Engineer: The target is a CheY-like receiver from Vibrio: MLAVFFYTERTVDNTKEQLIGLQKDILASANTMLMMRRHEKDFIARVDTKYLERMEDEYLSILSQIGQINIGVATSGIEIDYDGQTALSRVDDYTQRFFKLSELVLLIHGDNQQEGLIEHFKNKALAFERALIDADSRSMDLSHYRQKISCTSSSQPSTQKSYQESNVICLS

The starting nanobody, numbered sequentially along its chain, is: QVQLQESGGGLVQAGGSLRLSCAVSGIIFSRYIIYWYRQAPGKQRELVAIILRLGRTIYADSAKGRFTISRDNTKNTVYLQMDNLKPEDTAVYYCNAKRDYNEYWGQGTQVTVSS

Structure prediction before any mutation:
């Protein structure tokens, strides 16, 4: 029967188009996941809050893509080995962990509007090093002054009279 | 013209609460990430909290457990609920809205916590 052959051929062609569409959607979701991982790396490397916005954009994109895949699987009429619920769960878990990590990253490194812990401790360390340099300079000055005092007042004043009785000025 | 207007600051005793508001106009508010910063006299500006477009929140350590950021996209307003306030929370609090290269600041609202 010619009608049966034409119907069968049209059904096979429709199924091929549905499977091609599903394959395209699955590839797009994989690419979106790669972009999410790139934004994570970029955020950690540059600590710019724009990567939080980009991660949100990719999250919305991948949710839409998984939704389209689930619809396509349900309507294809063919059993397809795709677990959309597990995919959604993994994306949600990844995204939640990333935004929780972002709190620590911003604390350690700051952003363009605030100093982070690393810069804060660098500033404290520089101030401490400056104080040590100043103390070393004073210690060197005091050592020179002790040489003059030792030469000038070997008998040591302790009263007004002792002060007046000081003392031999060292003559070279 | 873009405007961010903070309100709700004032004087409060330690242990008390305040709710700050930031009313935003002149932008598509739902597309912006909103930040609260604070700056005490003689100190560096400090991040307090971030609220993302989808409502996820990011808190500085000094704010965790005491402060709550929220947004109402129908009123174009961000809130900072501050509980169990301490004298070290005394500062001018600023809201800040960012999207890509666009960044806008409010004028700030004073919060003073007395011991």
């Amino acid at each position: 029967m010619l009608a049966v052959f034409f119907y069968t051929e049209r059904t096979v062609d429709n199924t091929k188009e549905q499977l091609i569409g599903l394959q395209k959607d699955i590839l797009a979701s994989a690419n979106t996941m790669l972009m999410m991982r790139r934004h994570e790396k970029d955020f950690i490397a540059r600590v710019d809050t724009k990567y939080l916005e980009r991660m949100e954009d990719e999250y919305l994109s991948i949710l839409s893509q998984i939704g389209q895949i689930n619809i396509g699987v349900a309507t294809s009429g063919i059993e397809i080995d795709y677990d959309g619920q597990t995919a959604l769960s993994r994306v949600d878990d990844y995204t939640q962990r990333f935004f929780k990590l972002s709190e620590l990253v911003l604390l350690i490194h700051g952003d363009n509007q605030q100093e982070g812990l690393i810069e804060h401790f660098k500033n404290k360390a520089l101030a401490f090093e400056r104080a040590l340099i100043d103390a070393d300079s004073r210690s060197m000055d005091l050592s020179h002054y002790r040489q003059k005092i030792s030469c000038t007042s070997s008998s040591q004043p302790s009263t007004q009279k002792s002060y007046q009785e000081s003392n031999v000025i060292c003559l070279s | 013209q873009v405007q961010l207007q903070e309100s709700g600051g004032g004087l409060v005793q330690a242990g008390g609460s305040l709710r700050l508001s930031c009313a935003v106009s002149g932008i598509i508010f739902s597309r912006y990430i909103i930040y609260w910063y604070r700056q005490a006299p003689g100190k560096q500006r400090e991040l307090v909290a971030i609220i993302l477009r989808l409502g996820r929140t990011i808190y500085a350590d000094s704010a965790k457990g005491r402060f709550t950021i929220s947004r109402d996209n129908t009123k174009n307003t961000v809130y900072l609920q501050m509980d169990n306030l301490k004298p070290e929370d005394t500062a001018v609090y600023y809201c800040n809205a960012k999207r890509d290269y666009n960044e806008y600041w409010g004028q700030g609202t004073q919060v003073t916590v007395s011991s």

Analyst: All structures and binding outcomes here are computed, not measured.

Engineer: The first step combines R53H and R56S in the binder's CDR2 with K98Y in CDR3. What happens?

Analyst: The starting design has no reliable pose, so its contacts are unknown. The predicted effect is negative. The variant is no easier to place, leaving the cause unclear.

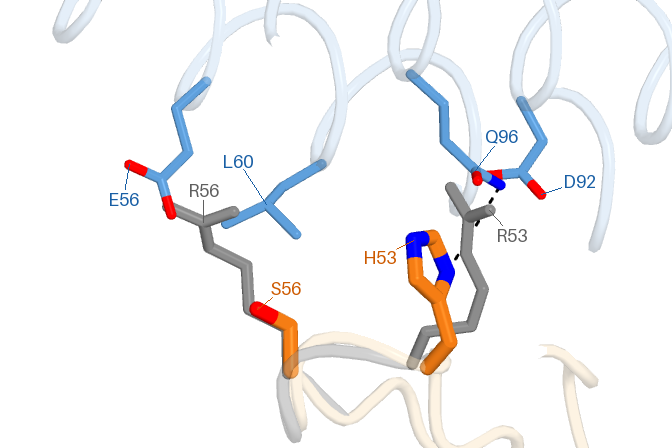
R53H and R56S overlaid near target E56, L60, D92 and Q96, with old side chains gray, new ones orange and target residues blue. Each close-up shows one of several predicted models, with close polar atoms joined by dashes; a bond that most other predictions lack is treated as absent in the text.

Engineer: What about L52N and I58L in CDR2, with K98R?

Analyst: Again there are no trustworthy contacts to start from. These replacements are predicted to impair binding, with no settled pose to explain why. The starting design remains the template.

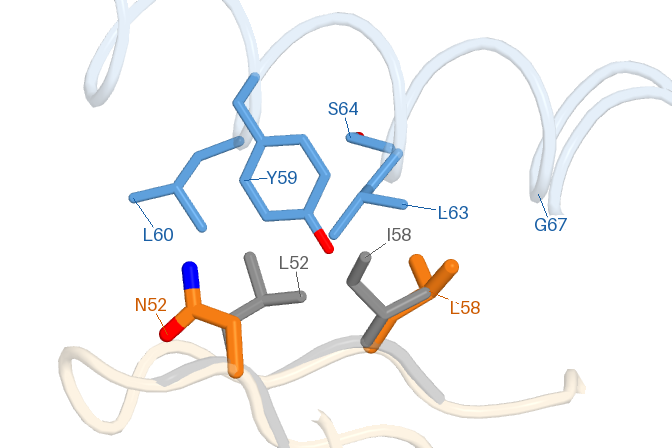
I58L and L52N overlaid near target Y59, L60 and L63.

Engineer: And R56Y alone, from the same unplaced template?

Analyst: The predicted effect is positive, and this becomes the template. A pose emerges, with binder Y56 against target T95, Q96 and F99. An aromatic ring probably suits this uncharged helical patch better than a flexible, charged arginine.

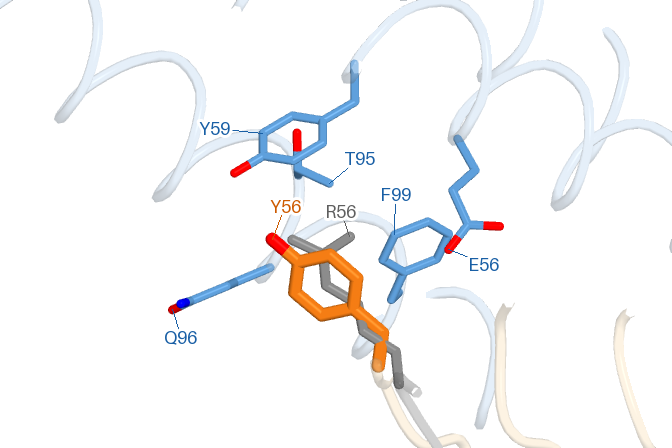
R56Y with target T95, Q96 and F99.

Engineer: Next come I33V in CDR1 and Y56F. Binder I33 rests on target E53, and Y56 on that helical patch.

Analyst: The pair is predicted to improve binding, and both carry forward. V33 still meets target E53, while F56 adds target E56 and Y59 to its partners. Losing the hydroxyl may let the ring settle more snugly, though either replacement could be responsible.

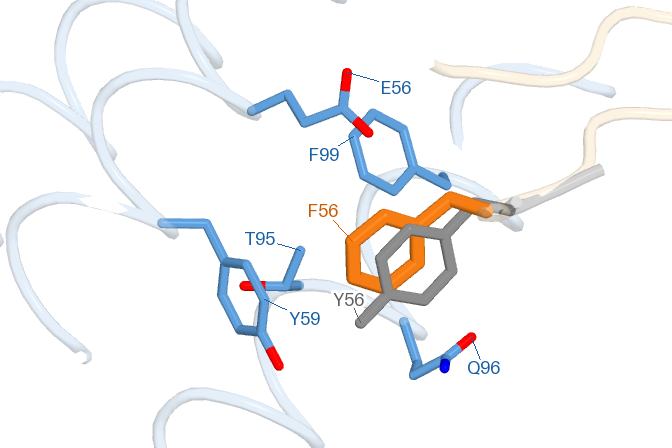
Y56F with target E56, Y59, T95, Q96 and F99.

Engineer: How do I58N and Y59N fare in CDR2? Binder I58 lies against target L52, F99 and E103, and binder Y59 hydrogen-bonds to that glutamate through its backbone.

Analyst: The predicted effect is strongly negative. N59 keeps the backbone bond, and N58 bonds to target S102 but leaves target L52 and F99. Binder Y37 and Q44 also lose their hold on the target's D111–E115 loop. New polar bonds apparently cannot make up for the lost hydrophobic and loop contacts.

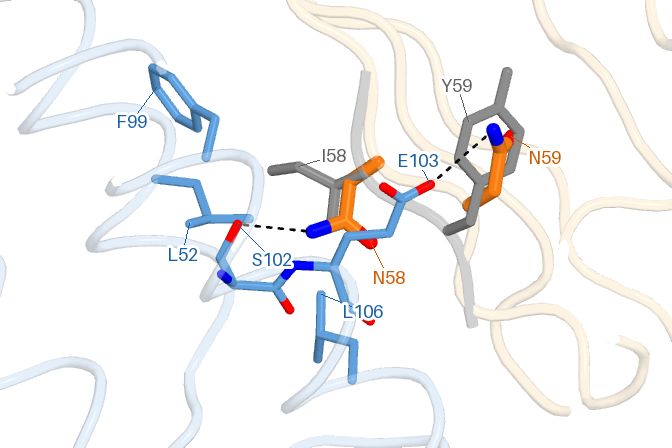
I58N and Y59N overlaid near target L52, F99, S102 and E103.

Engineer: Suppose I58L comes with L52H. Binder L52 sits against target E56 and F99, the ring that I58 also touches.

Analyst: That is predicted to impair binding severely, and no dependable pose remains. A polar histidine and a differently branched side chain may disturb the packing around F99, but their effects cannot be separated.

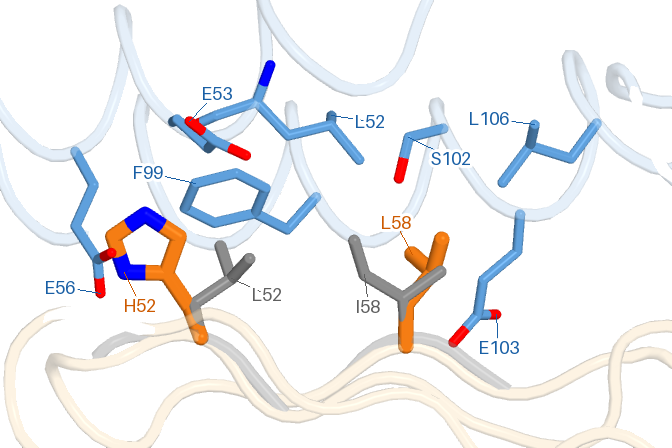
I58L and L52H overlaid near target L52, E56 and F99.

Engineer: Now Y35H, L52N and G55R. In the binder, CDR1's Y35 touches and hydrogen-bonds to target T49, L52 meets target E56 and F99, and G55 grazes E56.

Analyst: The predicted effect is sharply negative, with the binder's placement uncertain. Shortening Y35, making position 52 polar or crowding the CDR2 turn could each contribute.

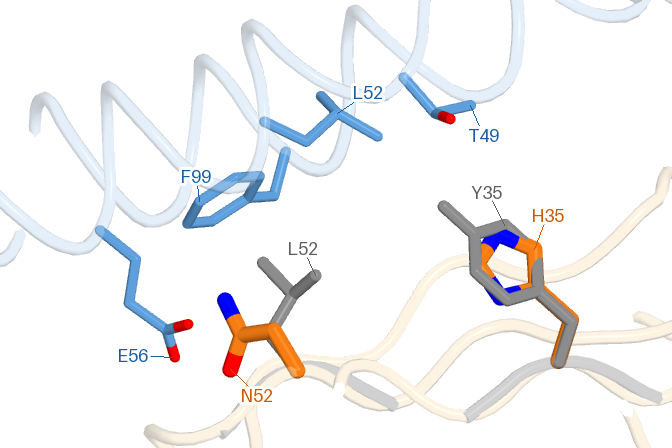
L52N and Y35H overlaid near target T49, E56 and F99.

Engineer: What of I50S, I58K and Y59K? Binder I50 brushes target L52 and L106, I58 covers target L52, F99 and E103, and Y59 makes its backbone bond.

Analyst: Together they are predicted to impair binding greatly, and no convincing pose survives. Lysines might seem suited to target E103, but the likely cost is stripping nonpolar cover from the neighboring leucines and phenylalanine.

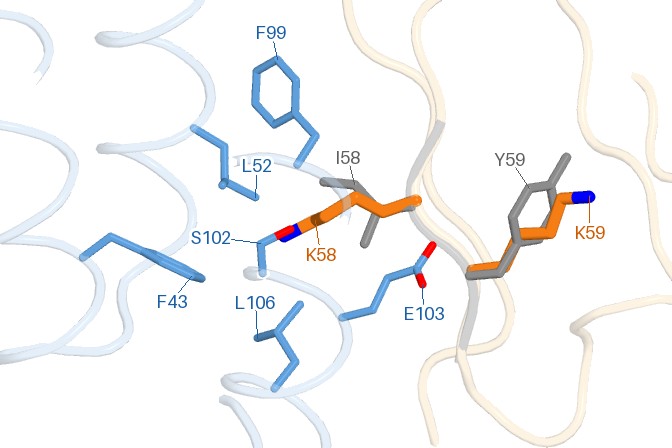
I58K and Y59K overlaid near target L52, F99, E103 and L106.

Engineer: Does T57Q matter? This CDR2 threonine only skims target E103.

Analyst: The predicted effect is neutral, so the template keeps T57. Glutamine makes equally little contact, suggesting that this side chain contributes little to the interface.

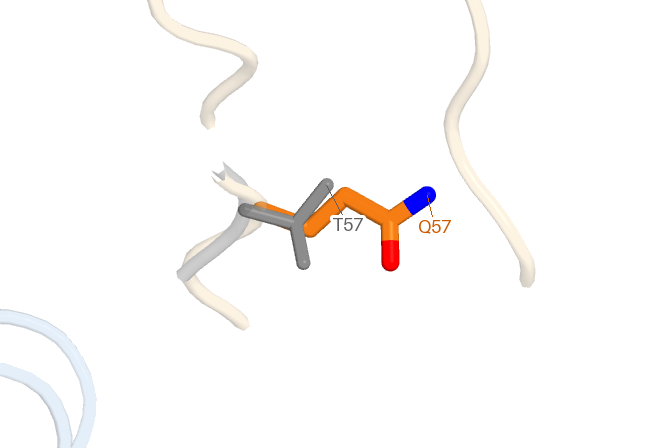
T57Q, with no target residue close enough to draw.

Engineer: Consider I50V with G55V. Binder I50 lightly touches target L52 and L106, and G55 is just within reach of target E56.

Analyst: Here the predicted effect is negative. Neither valine keeps a steady contact. Binder Y37 loses its bond to target D111, and binder D100 loses its backbone bond to target E53 and sits near the like-charged D57. Shortening one side chain and stiffening the turn may shift the whole binder.

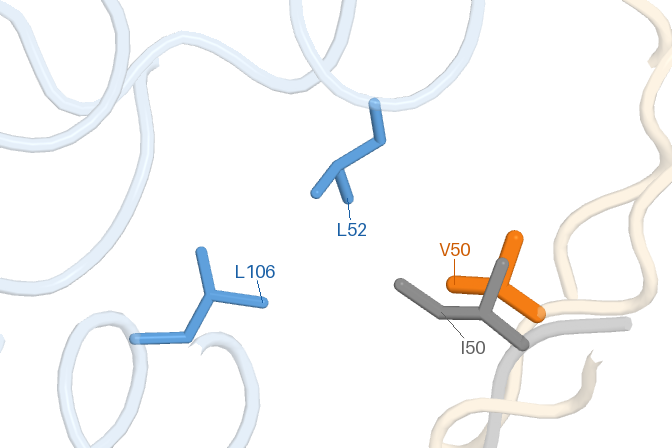
I50V with target L52 and L106.

Engineer: What does L52Y do alone, replacing the leucine against target E56 and F99?

Analyst: It is predicted to impair binding. The tyrosine also reaches target L52 and E53, and binder R45 gains a bond to target Q113. However, binder Y35 stops packing against target T49, and Q44 releases target E115. The larger ring probably gains local contact at the expense of the overall fit.

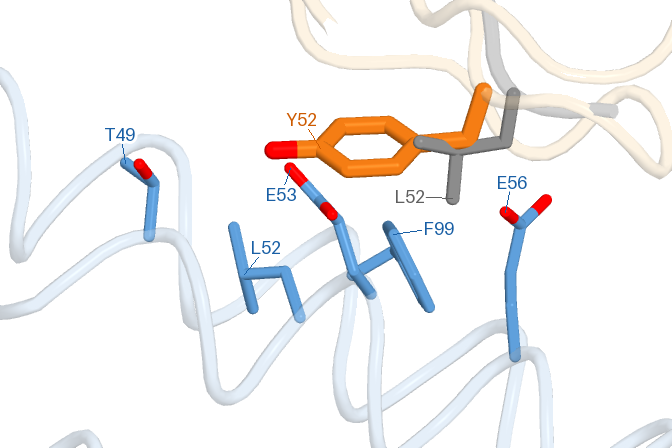
L52Y with target L52, E53, E56 and F99.

Engineer: Take R53Y with L54V in CDR2. Binder R53 forms salt bridges with target E56 and D57 and bonds to E53's backbone. L54 lies against target E56, Y59 and L60.

Analyst: The predicted effect is negative. V54 keeps the same partners, and both backbone bonds to target E56 persist. Y53 hydrogen-bonds to D57 and touches L60, but cannot form salt bridges. Losing that charge beside an acidic helix is a plausible cause, although binder R99 now pairs with D57, and Q44 also loses target E115.

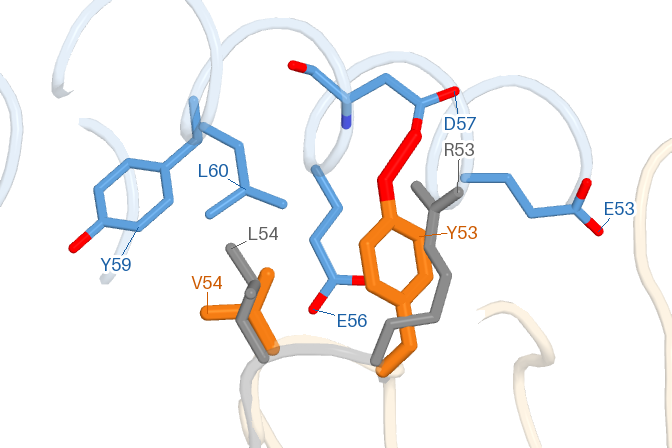
R53Y and L54V with target E53, E56, D57, Y59 and L60.

Engineer: And F56R, restoring the original arginine? The ring contacts target E56, Y59, T95, Q96 and F99.

Analyst: This single replacement is predicted to impair binding markedly. Arginine keeps only F99, and binder Y37 and D100 lose their bonds to target D111 and E53. The ring appears to anchor the wider interface, consistent with tyrosine also outperforming arginine here.

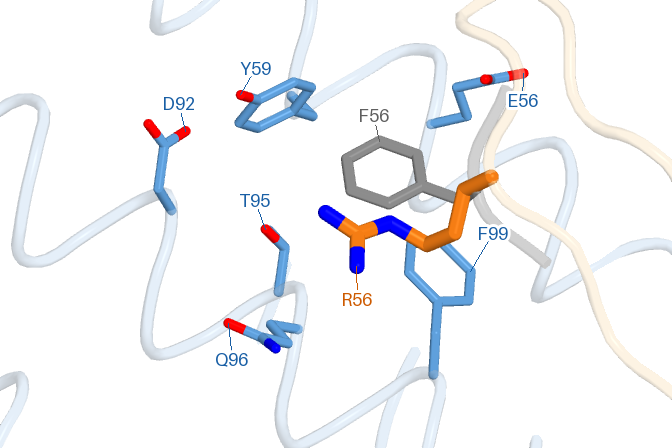
F56R with target E56, Y59, T95, Q96 and F99.

Engineer: How about L52Y, R53Y and T57V together? Binder L52 touches target E56 and F99, R53 pairs with target E56 and D57, and T57 hardly meets target E103.

Analyst: The predicted effect is heavily negative, with no credible pose. Extra bulk at 52 and lost charge at 53 may compound each other, though T57V could contribute too.

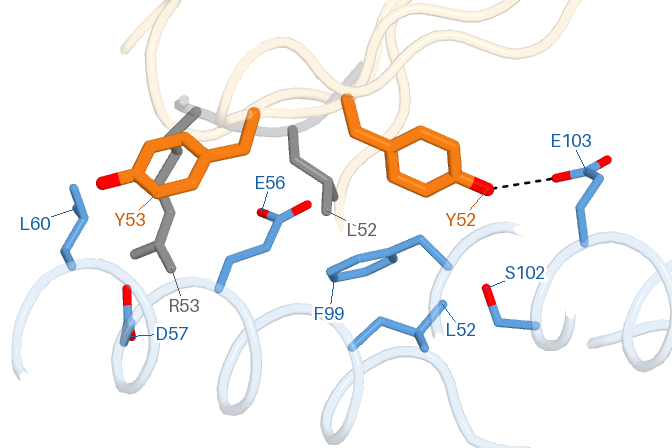
R53Y and L52Y overlaid near target E56, D57 and F99.

Engineer: What about I34M in CDR1, with K98R and Y101D in CDR3? Binder K98 grazes target T49, E53 and N112, while the other two make no lasting contact.

Analyst: The predicted effect is positive, and all three enter the template. R98 hydrogen-bonds to target T49, and binder L52 now also touches target L52. M34 and D101 still make no steady contact. Arginine's longer reach may help, but the others could act through loop shape, and K98R also appeared in an earlier losing combination.

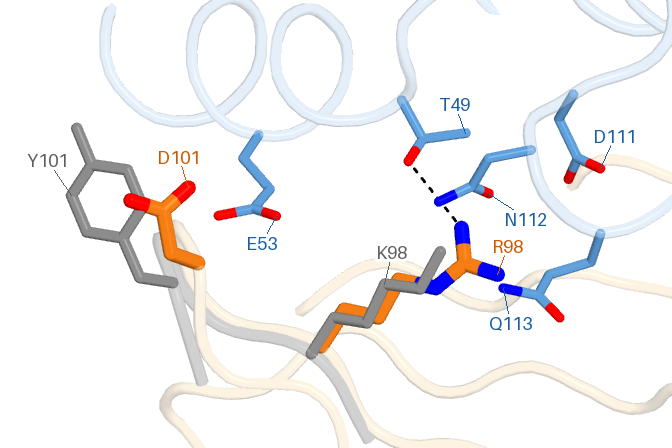
K98R and Y101D with target T49, E53 and N112.

Engineer: Which design is best overall?

Analyst: This one, carrying I33V, I34M, R56F, K98R and Y101D. It is predicted to bind far better than the start, with moderate confidence in the interface: QVQLQESGGGLVQAGGSLRLSCAVSGIIFSRYVMYWYRQAPGKQRELVAIILRLGFTIYADSAKGRFTISRDNTKNTVYLQMDNLKPEDTAVYYCNARRDDNEYWGQGTQVTVSS

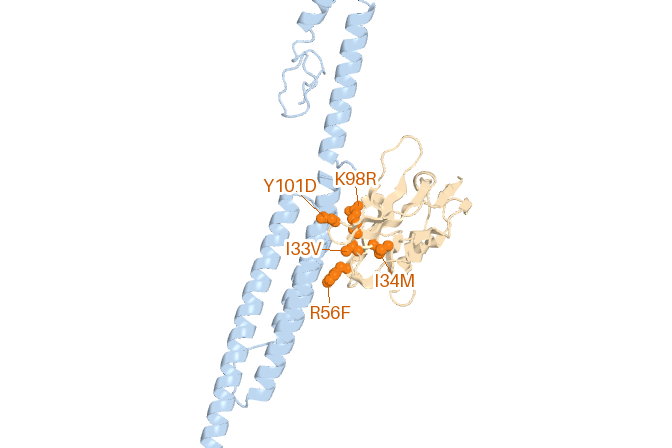
The final complex, with target pale blue, binder pale orange and side chains differing from the start as orange spheres.

Engineer: What does this target want from a binder?

Analyst: The predictions favor a hydrophobic CDR2 around target F99. The clearest evidence supports an aromatic ring at binder position 56, against target Y59, T95, Q96 and F99, and leucine over tyrosine at 52. Combined replacements suggest keeping nonpolar I58, positively charged R53 beside target E56 and D57, and L54 against target Y59 and L60.

Around that core, binder Y35 and R98 hydrogen-bond to target T49, K64 forms a salt bridge with target E103, and framework residues Y37, Q44, L47 and W105 hold the target's D111–E115 loop.

The predictions argue against arginine at binder position 56, combinations that make 52 or 58 polar, and replacements that gain local contacts while loosening the hold on that loop.